The target was a winged helix-turn-helix domain-containing protein from Xanthomonadaceae.

Target sequence: MGEPNVKPLPPQTQVVLDHLRRHSHLTSWQAEGVYRIRRLASRVDELRAAGFEIETQTCEDASGQRYTRYRLSRRQRRSKAPLLEARRAPKQYRVDALLQLYRNYCTDELGLDANDATEEVAAFTKFLLEKNA

Starting binder sequence: SRRKRRFLRRLIRFFYRLRRKYRYYRRLARRSRRARRIARELFHYLALLEIIIGDLIEDIEDEEEDE

This is the structural model for those sequences.
Amino acid sequence: MGEPNVKPLPPQTQVVLDHLRRHSHLTSWQAEGVYRIRRLASRVDELRAAGFEIETQTCEDASGQRYTRYRLSRRQRRSKAPLLEARRAPKQYRVDALLQLYRNYCTDELGLDANDATEEVAAFTKFLLEKNA
Amino acid sequence: SRRKRRFLRRLIRFFYRLRRKYRYYRRLARRSRRARRIARELFHYLALLEIIIGDLIEDIEDEEEDE
Repeated sequence: MGEPNVKPLPPQTQVVLDHLRRHSHLTSWQAEGVYRIRRLASRVDELRAAGFEIETQTCEDASGQRYTRYRLSRRQRRSKAPLLEARRAPKQYRVDALLQLYRNYCTDELGLDANDATEEVAAFTKFLLEKNA
Repeated sequence: SRRKRRFLRRLIRFFYRLRRKYRYYRRLARRSRRARRIARELFHYLALLEIIIGDLIEDIEDEEEDE
């Protein structure tokens, strides 16, 4: 009885699994935007076939458009059992650019001074590092 | 935690600010390669931010269960 099969997953399917183990959920537009994965439902089917418990939730955005949110079960998200080798992290330059935009938001829109904006960016950076470790 | 809730509020406002910019450049993308490139970049940032916001919400909820 048991454990999901340890056989190698297809590359994009492994990226989806790695994401679902680290983060609360994944949607098709997030998969496209972050990982350039265009057929998330197919990758989820592959994970289910490999024994992973993936929950599906239909959601609506503010405009009333329906979308699907995928989530690894709480049991499997919290499992420490080793899985396949982790995929390469997202490119660092995208994170740096996002952090710069957030800094500009802090100063230009929130009115924070340079020191407070630096503290806000440091908190954001620390959170990202905690989730990617 | 009060600091995490403030951080969450600021990230959500930032998300909607970028989403407004994305919608603006998305409309211009039909006529401008520069606007199309900017819209694509904003789409990537929005996708990343939604993941980050979801993770932060889950962390806040987990901390409240432990307290």

All structures and binding effects described here were computed, and none was measured.

## Mutant 1

Binder arginine 13 was changed to asparagine and tyrosine 45 to alanine. The arginine had grazed target Tyr105 and Leu110; the tyrosine had rested on target Ala97, Leu98 and Leu101. Predicted affinity was much higher, and this mutant became the incumbent, the basis for further changes. Both new residues made only faint contact, while binder Asp62 gained a salt bridge to target Arg74. Removing the bulky ring may have let the helix seat better, although neither change was tested alone.

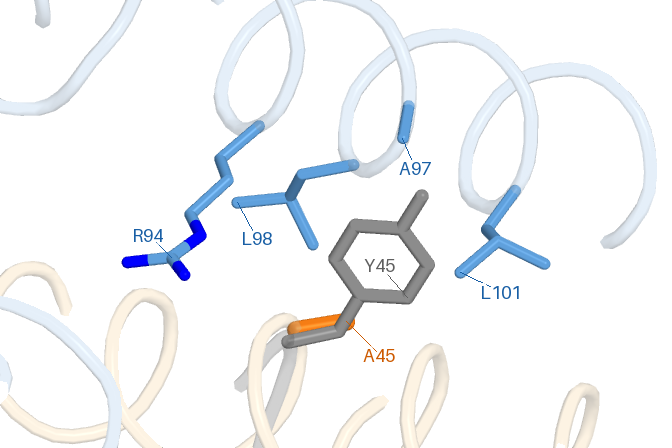
Tyrosine 45 (gray) to alanine (orange), with target Arg94, Ala97, Leu98 and Leu101 (blue). Dashes in these pictures mark polar contacts in a single prediction; a bond that most other predictions lack is treated as absent in the text.

## Mutant 2

Binder arginine 17, paired with target Glu109, was changed to proline, and glutamate 58, paired with target Arg71 and Arg77, to lysine. Computed binding went down, and the incumbent stayed. These salt bridges all disappeared. Proline probably strained the first helix, and lysine brought positive charge to an already positive patch.

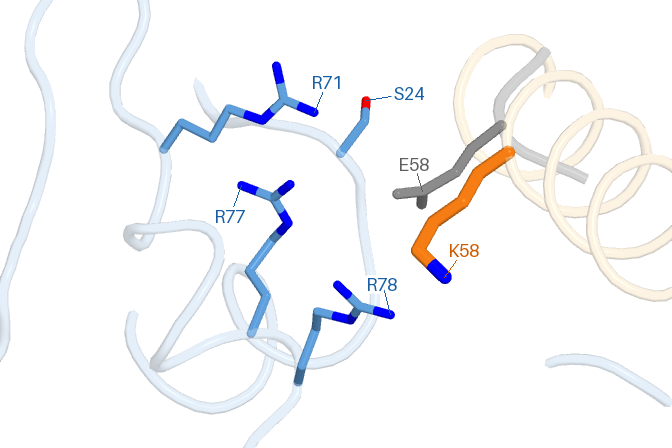
Glutamate 58 to lysine, with target Ser24, Arg71, Arg77 and Arg78.

## Mutant 3

Binder arginine 17 was changed to lysine and leucine 48 to phenylalanine. The arginine had contacted target Tyr105 and Glu109, the leucine target Pro90, Val95 and Leu98. The pair was predicted to impair binding. Lysine lost the salt bridge, and phenylalanine reached target Tyr93 and Leu128, perhaps fitting less comfortably despite its longer reach.

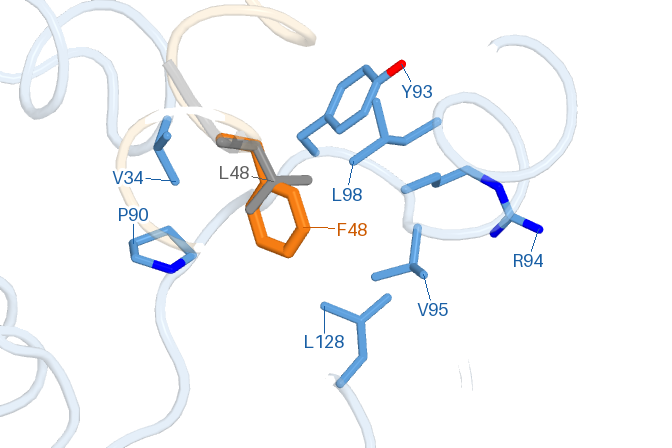
Leucine 48 to phenylalanine, with target Pro90, Tyr93, Val95, Leu98 and Leu128.

## Mutant 4

Binder phenylalanine 14, nestled among target Leu98, Leu101, Tyr102 and Tyr105, was changed to alanine, and leucine 49, against target Leu98, to tryptophan. The mutant was predicted to bind far worse. Alanine retained only target Tyr105. Tryptophan reached the other three residues but apparently could not replace the missing ring.

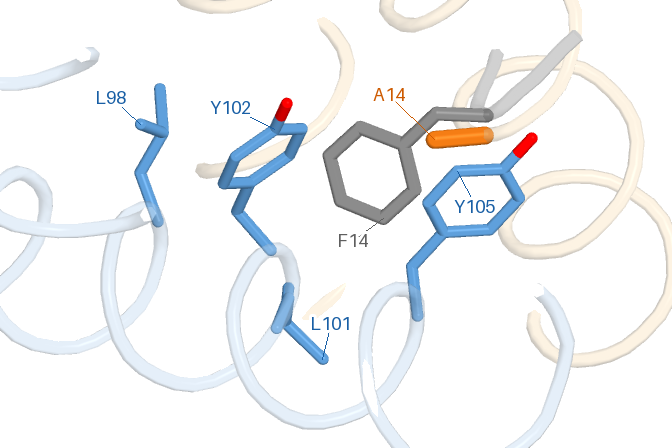
Phenylalanine 14 to alanine, with target Leu98, Leu101, Tyr102 and Tyr105.

## Mutant 5

The binder changes were asparagine 13 to isoleucine, aspartate 55 to tyrosine and aspartate 62 to tyrosine. Asn13 had brushed target Tyr105, Asp55 had hydrogen-bonded to target His23 and Ser24, and Asp62 had paired with target Arg74. Predicted affinity was about the same, so the incumbent remained. The polar bonds vanished, but the tyrosine at 55 met target Phe127, possibly compensating.

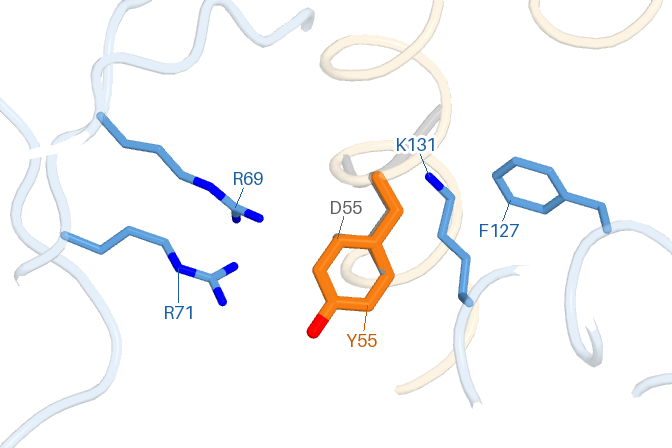
Aspartate 55 to tyrosine, with the old binder overlaid on the new pose, near target Arg71, Phe127 and Lys131.

## Mutant 6

Binder phenylalanine 15, against target Trp29, was changed to tyrosine, and leucine 48, against target Pro90, Val95 and Leu98, to phenylalanine. The combination was predicted to be harmful. Tyrosine held no lasting contact, while phenylalanine again extended to target Tyr93 and Leu128. Together with mutant 3, this suggested that a ring suited position 48 poorly.

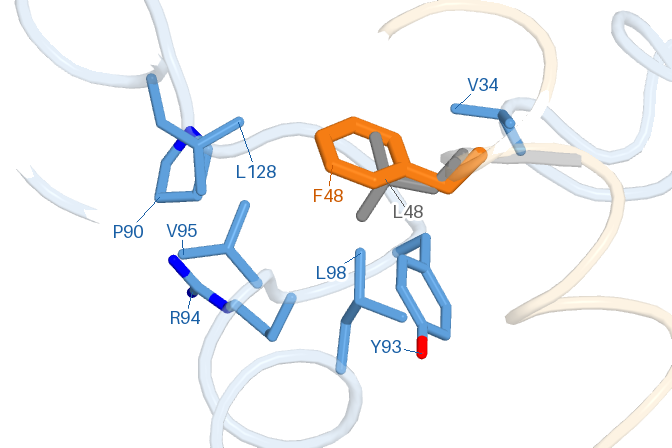
Leucine 48 to phenylalanine, with target Val34, Tyr93, Val95, Leu98 and Leu128.

## Mutant 7

Binder arginine 17, paired with target Glu109, was changed to lysine, and glutamate 50, hydrogen-bonded to target Trp29 and Gln30, to lysine. The changes were predicted to be harmless but were not kept. The binder shifted, preserving the salt bridge at 17 and losing the contacts at 50, so those hydrogen bonds appeared dispensable.

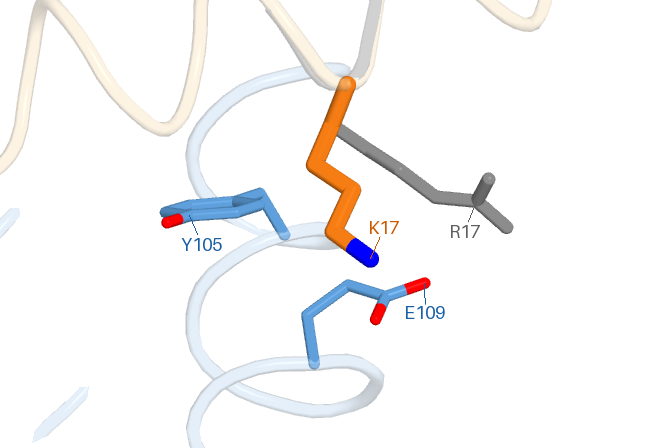
Arginine 17 to lysine, with the old binder overlaid on the new pose, near target Tyr105 and Glu109.

## Mutant 8

Binder tyrosine 16 was changed to lysine, arginine 26 to lysine and histidine 44 to arginine. Only the histidine had steadily engaged the target, at Gly33 and Arg94. Computed binding went up, and all three changes entered the incumbent. The new arginine hydrogen-bonded to the target backbone at Gly33, Val34 and Lys91, and joined binder Glu41 and Ala45 against target Tyr93. As neither lysine made steady contact, this network was the likeliest explanation, despite the like charge of nearby target Arg36.

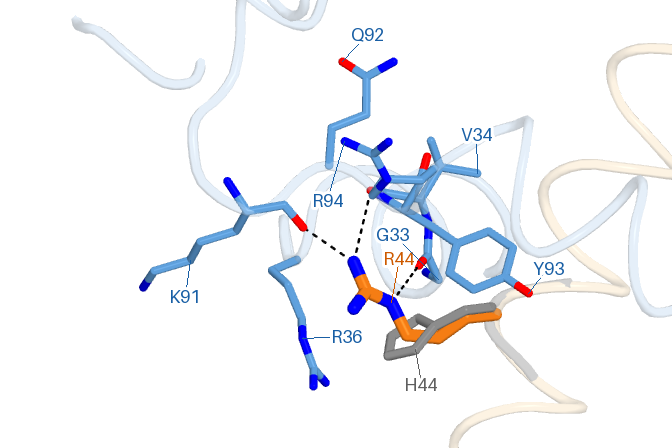
Histidine 44 to arginine, with target Gly33, Val34, Arg36, Lys91 and Tyr93.

## Mutant 9

Binder arginine 44 was changed to histidine and alanine 45 to glutamate. Both had touched target Tyr93, and the arginine had also bonded to the target backbone. Predicted affinity was lower. Histidine kept only the bond to target Gly33, and glutamate lay against target Ala97, Leu98 and Leu101, probably an unfavorable setting for a charge.

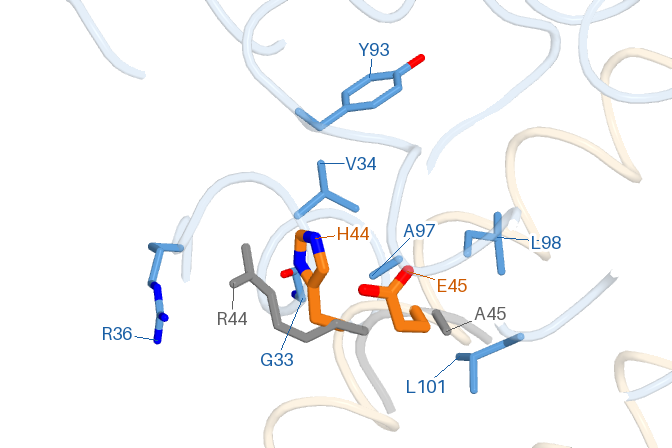
Arginine 44 to histidine and alanine 45 to glutamate, with target Gly33, Tyr93, Ala97, Leu98 and Leu101.

## Mutant 10

The binder changes were phenylalanine 14 to leucine, arginine 44 to glutamate and leucine 56 to tyrosine. The old residues had respectively engaged the target's Leu98 patch, its backbone around Gly33, and Phe127. Computed binding went down sharply. Leucine missed target Leu98 and Leu101, while tyrosine retained Phe127. Glutamate traded the backbone bonds for salt bridges to target Arg36 and Arg94, but matching charges seemingly could not offset the losses.

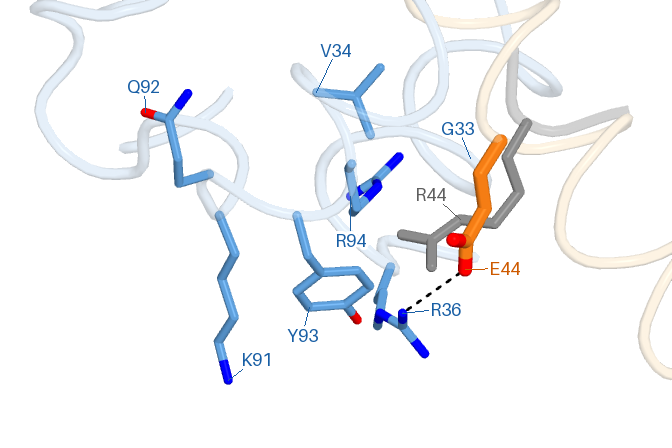
Arginine 44 to glutamate, with target Gly33, Val34, Arg36 and Arg94.

## Mutant 11

Binder phenylalanine 14, in the target's Leu98 patch, was changed to isoleucine, and arginine 17, against target Tyr105 and Glu109, to asparagine. This was predicted to impair binding severely. Isoleucine lost target Leu98 and Leu101, and asparagine formed no salt bridge. Both side chains were probably too short.

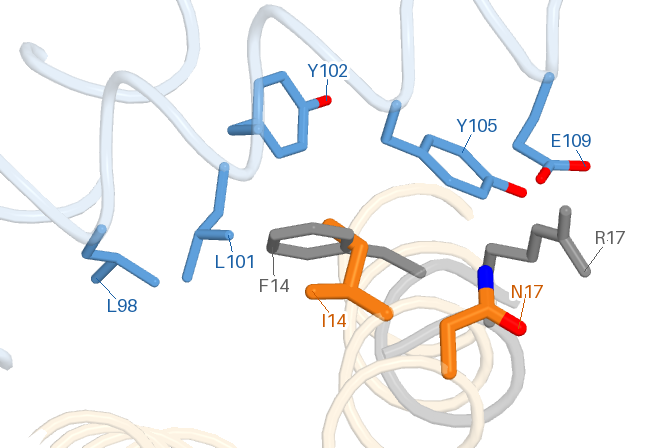
Phenylalanine 14 to isoleucine and arginine 17 to asparagine, with target Leu98, Leu101, Tyr102, Tyr105 and Glu109.

## Mutant 12

Binder leucine 46, by then without a steady partner, was changed to alanine, and isoleucine 51, against target His19, His23, Gln30 and Val34, to valine. The mutant was predicted to bind better and became the incumbent. Alanine stayed clear of the target, and valine kept all those partners except Val34. The contacts did not explain the gain.

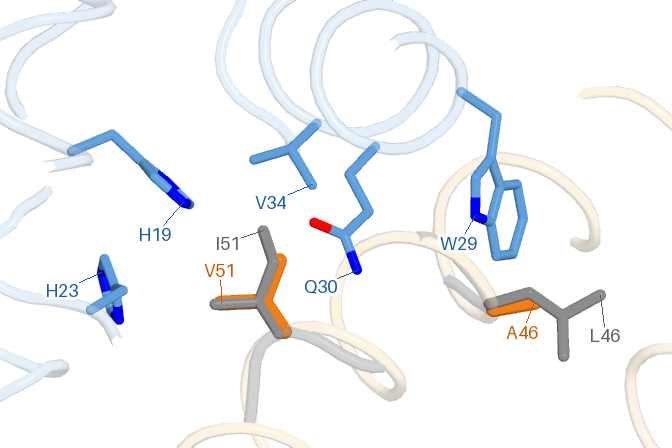
Isoleucine 51 to valine and leucine 46 to alanine, with target His19, His23, Trp29, Gln30 and Val34.

## Mutant 13

Binder alanine 45 was changed to methionine, alanine 46 to phenylalanine and aspartate 59 to valine. Ala45 had touched target Tyr93, Ala46 had lacked a partner, and Asp59 had skimmed target Phe127. Predicted affinity was much lower. Phenylalanine found no partner, valine settled on target Phe127, and methionine occupied the original tyrosine's site. Bulk at 45 was again a plausible cause.

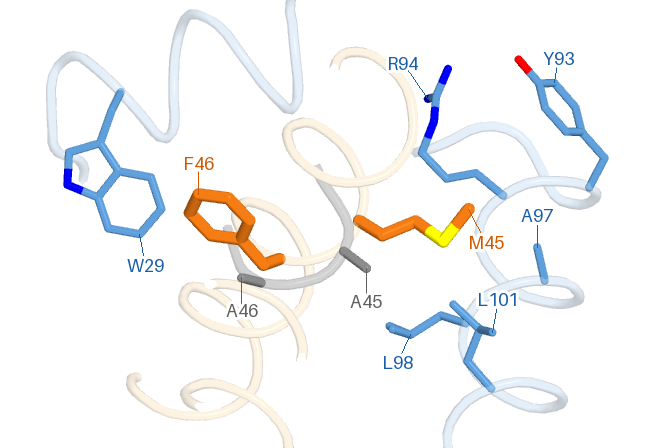
Alanine 45 to methionine and alanine 46 to phenylalanine, with target Trp29, Tyr93, Ala97, Leu98 and Leu101.

## Mutant 14

Three binder residues contacting target Leu98 were changed: phenylalanine 14 to isoleucine, leucine 48 to phenylalanine and leucine 49 to valine. The set was predicted to be very harmful. Isoleucine lost target Leu98 and Leu101, phenylalanine lost target Val34, Tyr93 and Val95, and valine scarcely reached the target. The hydrophobic core of the interface had probably loosened.

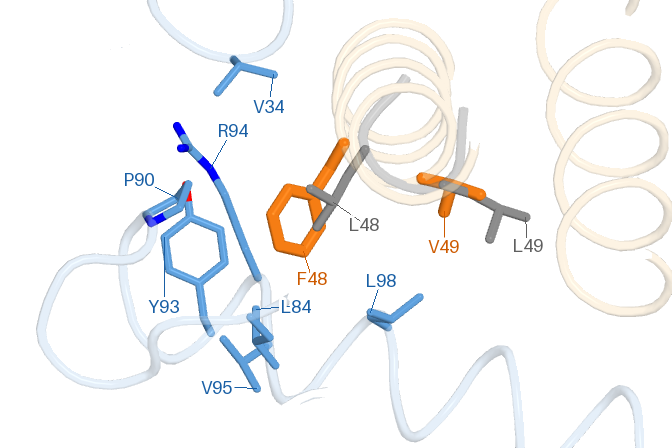
Leucine 48 to phenylalanine and leucine 49 to valine, with target Val34, Tyr93, Arg94, Val95 and Leu98.

## Mutant 15

Binder asparagine 13 was changed to glycine and aspartate 59 to threonine. They had grazed target Tyr105 and Phe127, respectively. Computed binding was essentially unchanged, and the incumbent stood. The new contacts were equally faint, consistent with peripheral positions.

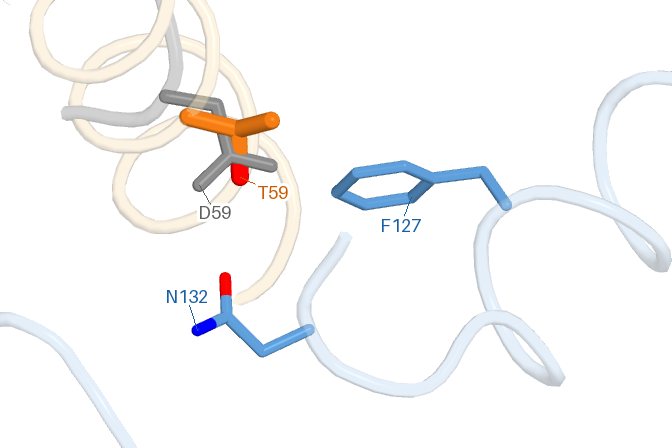
Aspartate 59 to threonine, with target Phe127 and Asn132.

## Mutant 16

Binder leucine 11, against target Tyr102 and Phe124, was changed to phenylalanine, and glutamate 41, hydrogen-bonded to target Tyr93, to tryptophan. The mutant was predicted to bind much worse. Phenylalanine added target Phe127, and tryptophan lay on target Ala97 instead of Tyr93. The larger rings may have displaced their neighbors, since binder Phe7 lost target Phe124 and binder Arg44 lost its bond to target Gly33.

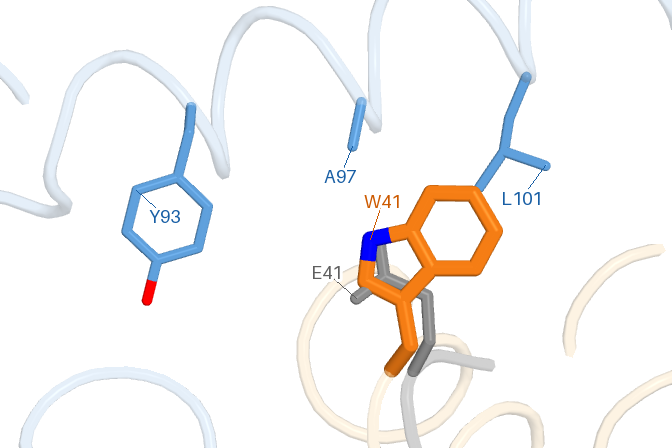
Glutamate 41 to tryptophan, with target Tyr93, Ala97 and Leu101.

## Mutant 17

Binder arginine 17, paired with target Glu109, was changed to lysine, and aspartate 55, hydrogen-bonded to target His23 and Ser24, to leucine. Computed binding went down. Lysine kept the salt bridge, while leucine turned to target Leu83 and Lys131. The lost hydrogen bonds may have mattered more without the aromatic contact seen in mutant 5.

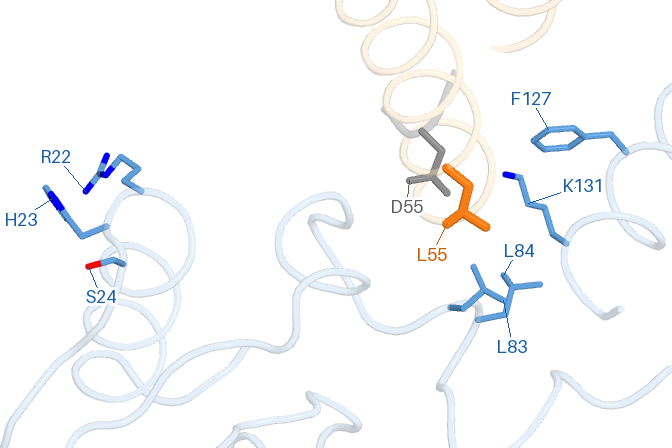
Aspartate 55 to leucine, with target His23, Ser24, Leu83 and Lys131.

## Overall result

Mutant 12, which carried forward the changes of mutants 1 and 8, was the best design, with a confidently modelled interface and much higher predicted affinity than the start.

Final sequence: SRRKRRFLRRLINFFKRLRRKYRYYKRLARRSRRARRIARELFRAAALLEVIIGDLIEDIEDEEEDE

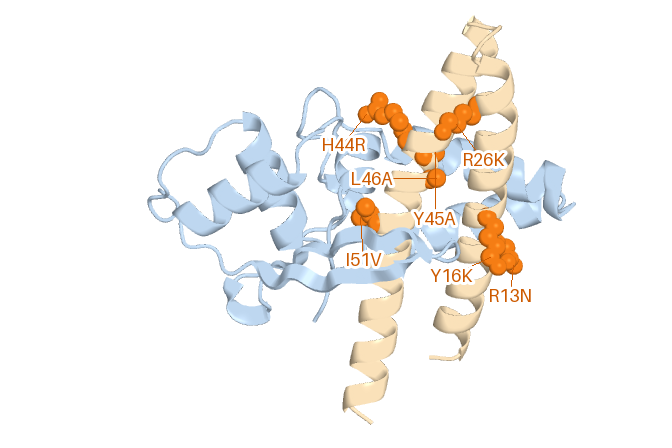
The final complex, with the target pale blue, the binder pale orange and side chains differing from the start as orange spheres.

The predictions favored a hydrophobic core built on binder Phe14, against target Leu98, Leu101, Tyr102 and Tyr105, supported by leucines at 11, 48 and 49. Binder Phe7 and Ile52, never varied, covered target Phe124 and Phe127. The favored polar contacts were binder Arg44 with the target backbone, Glu41 with target Tyr93, Asp55 with target His23, a long basic residue at 17 with target Glu109, and Glu58 with target Arg71 and Arg77. Small side chains were preferred at 45, 46 and 51.

The predictions disfavored shrinking binder position 14, replacing Arg44, adding bulk or charge at 45, and placing rings at 48 or at 11 and 41 together. Because every mutant combined changes, each preference remained an inference.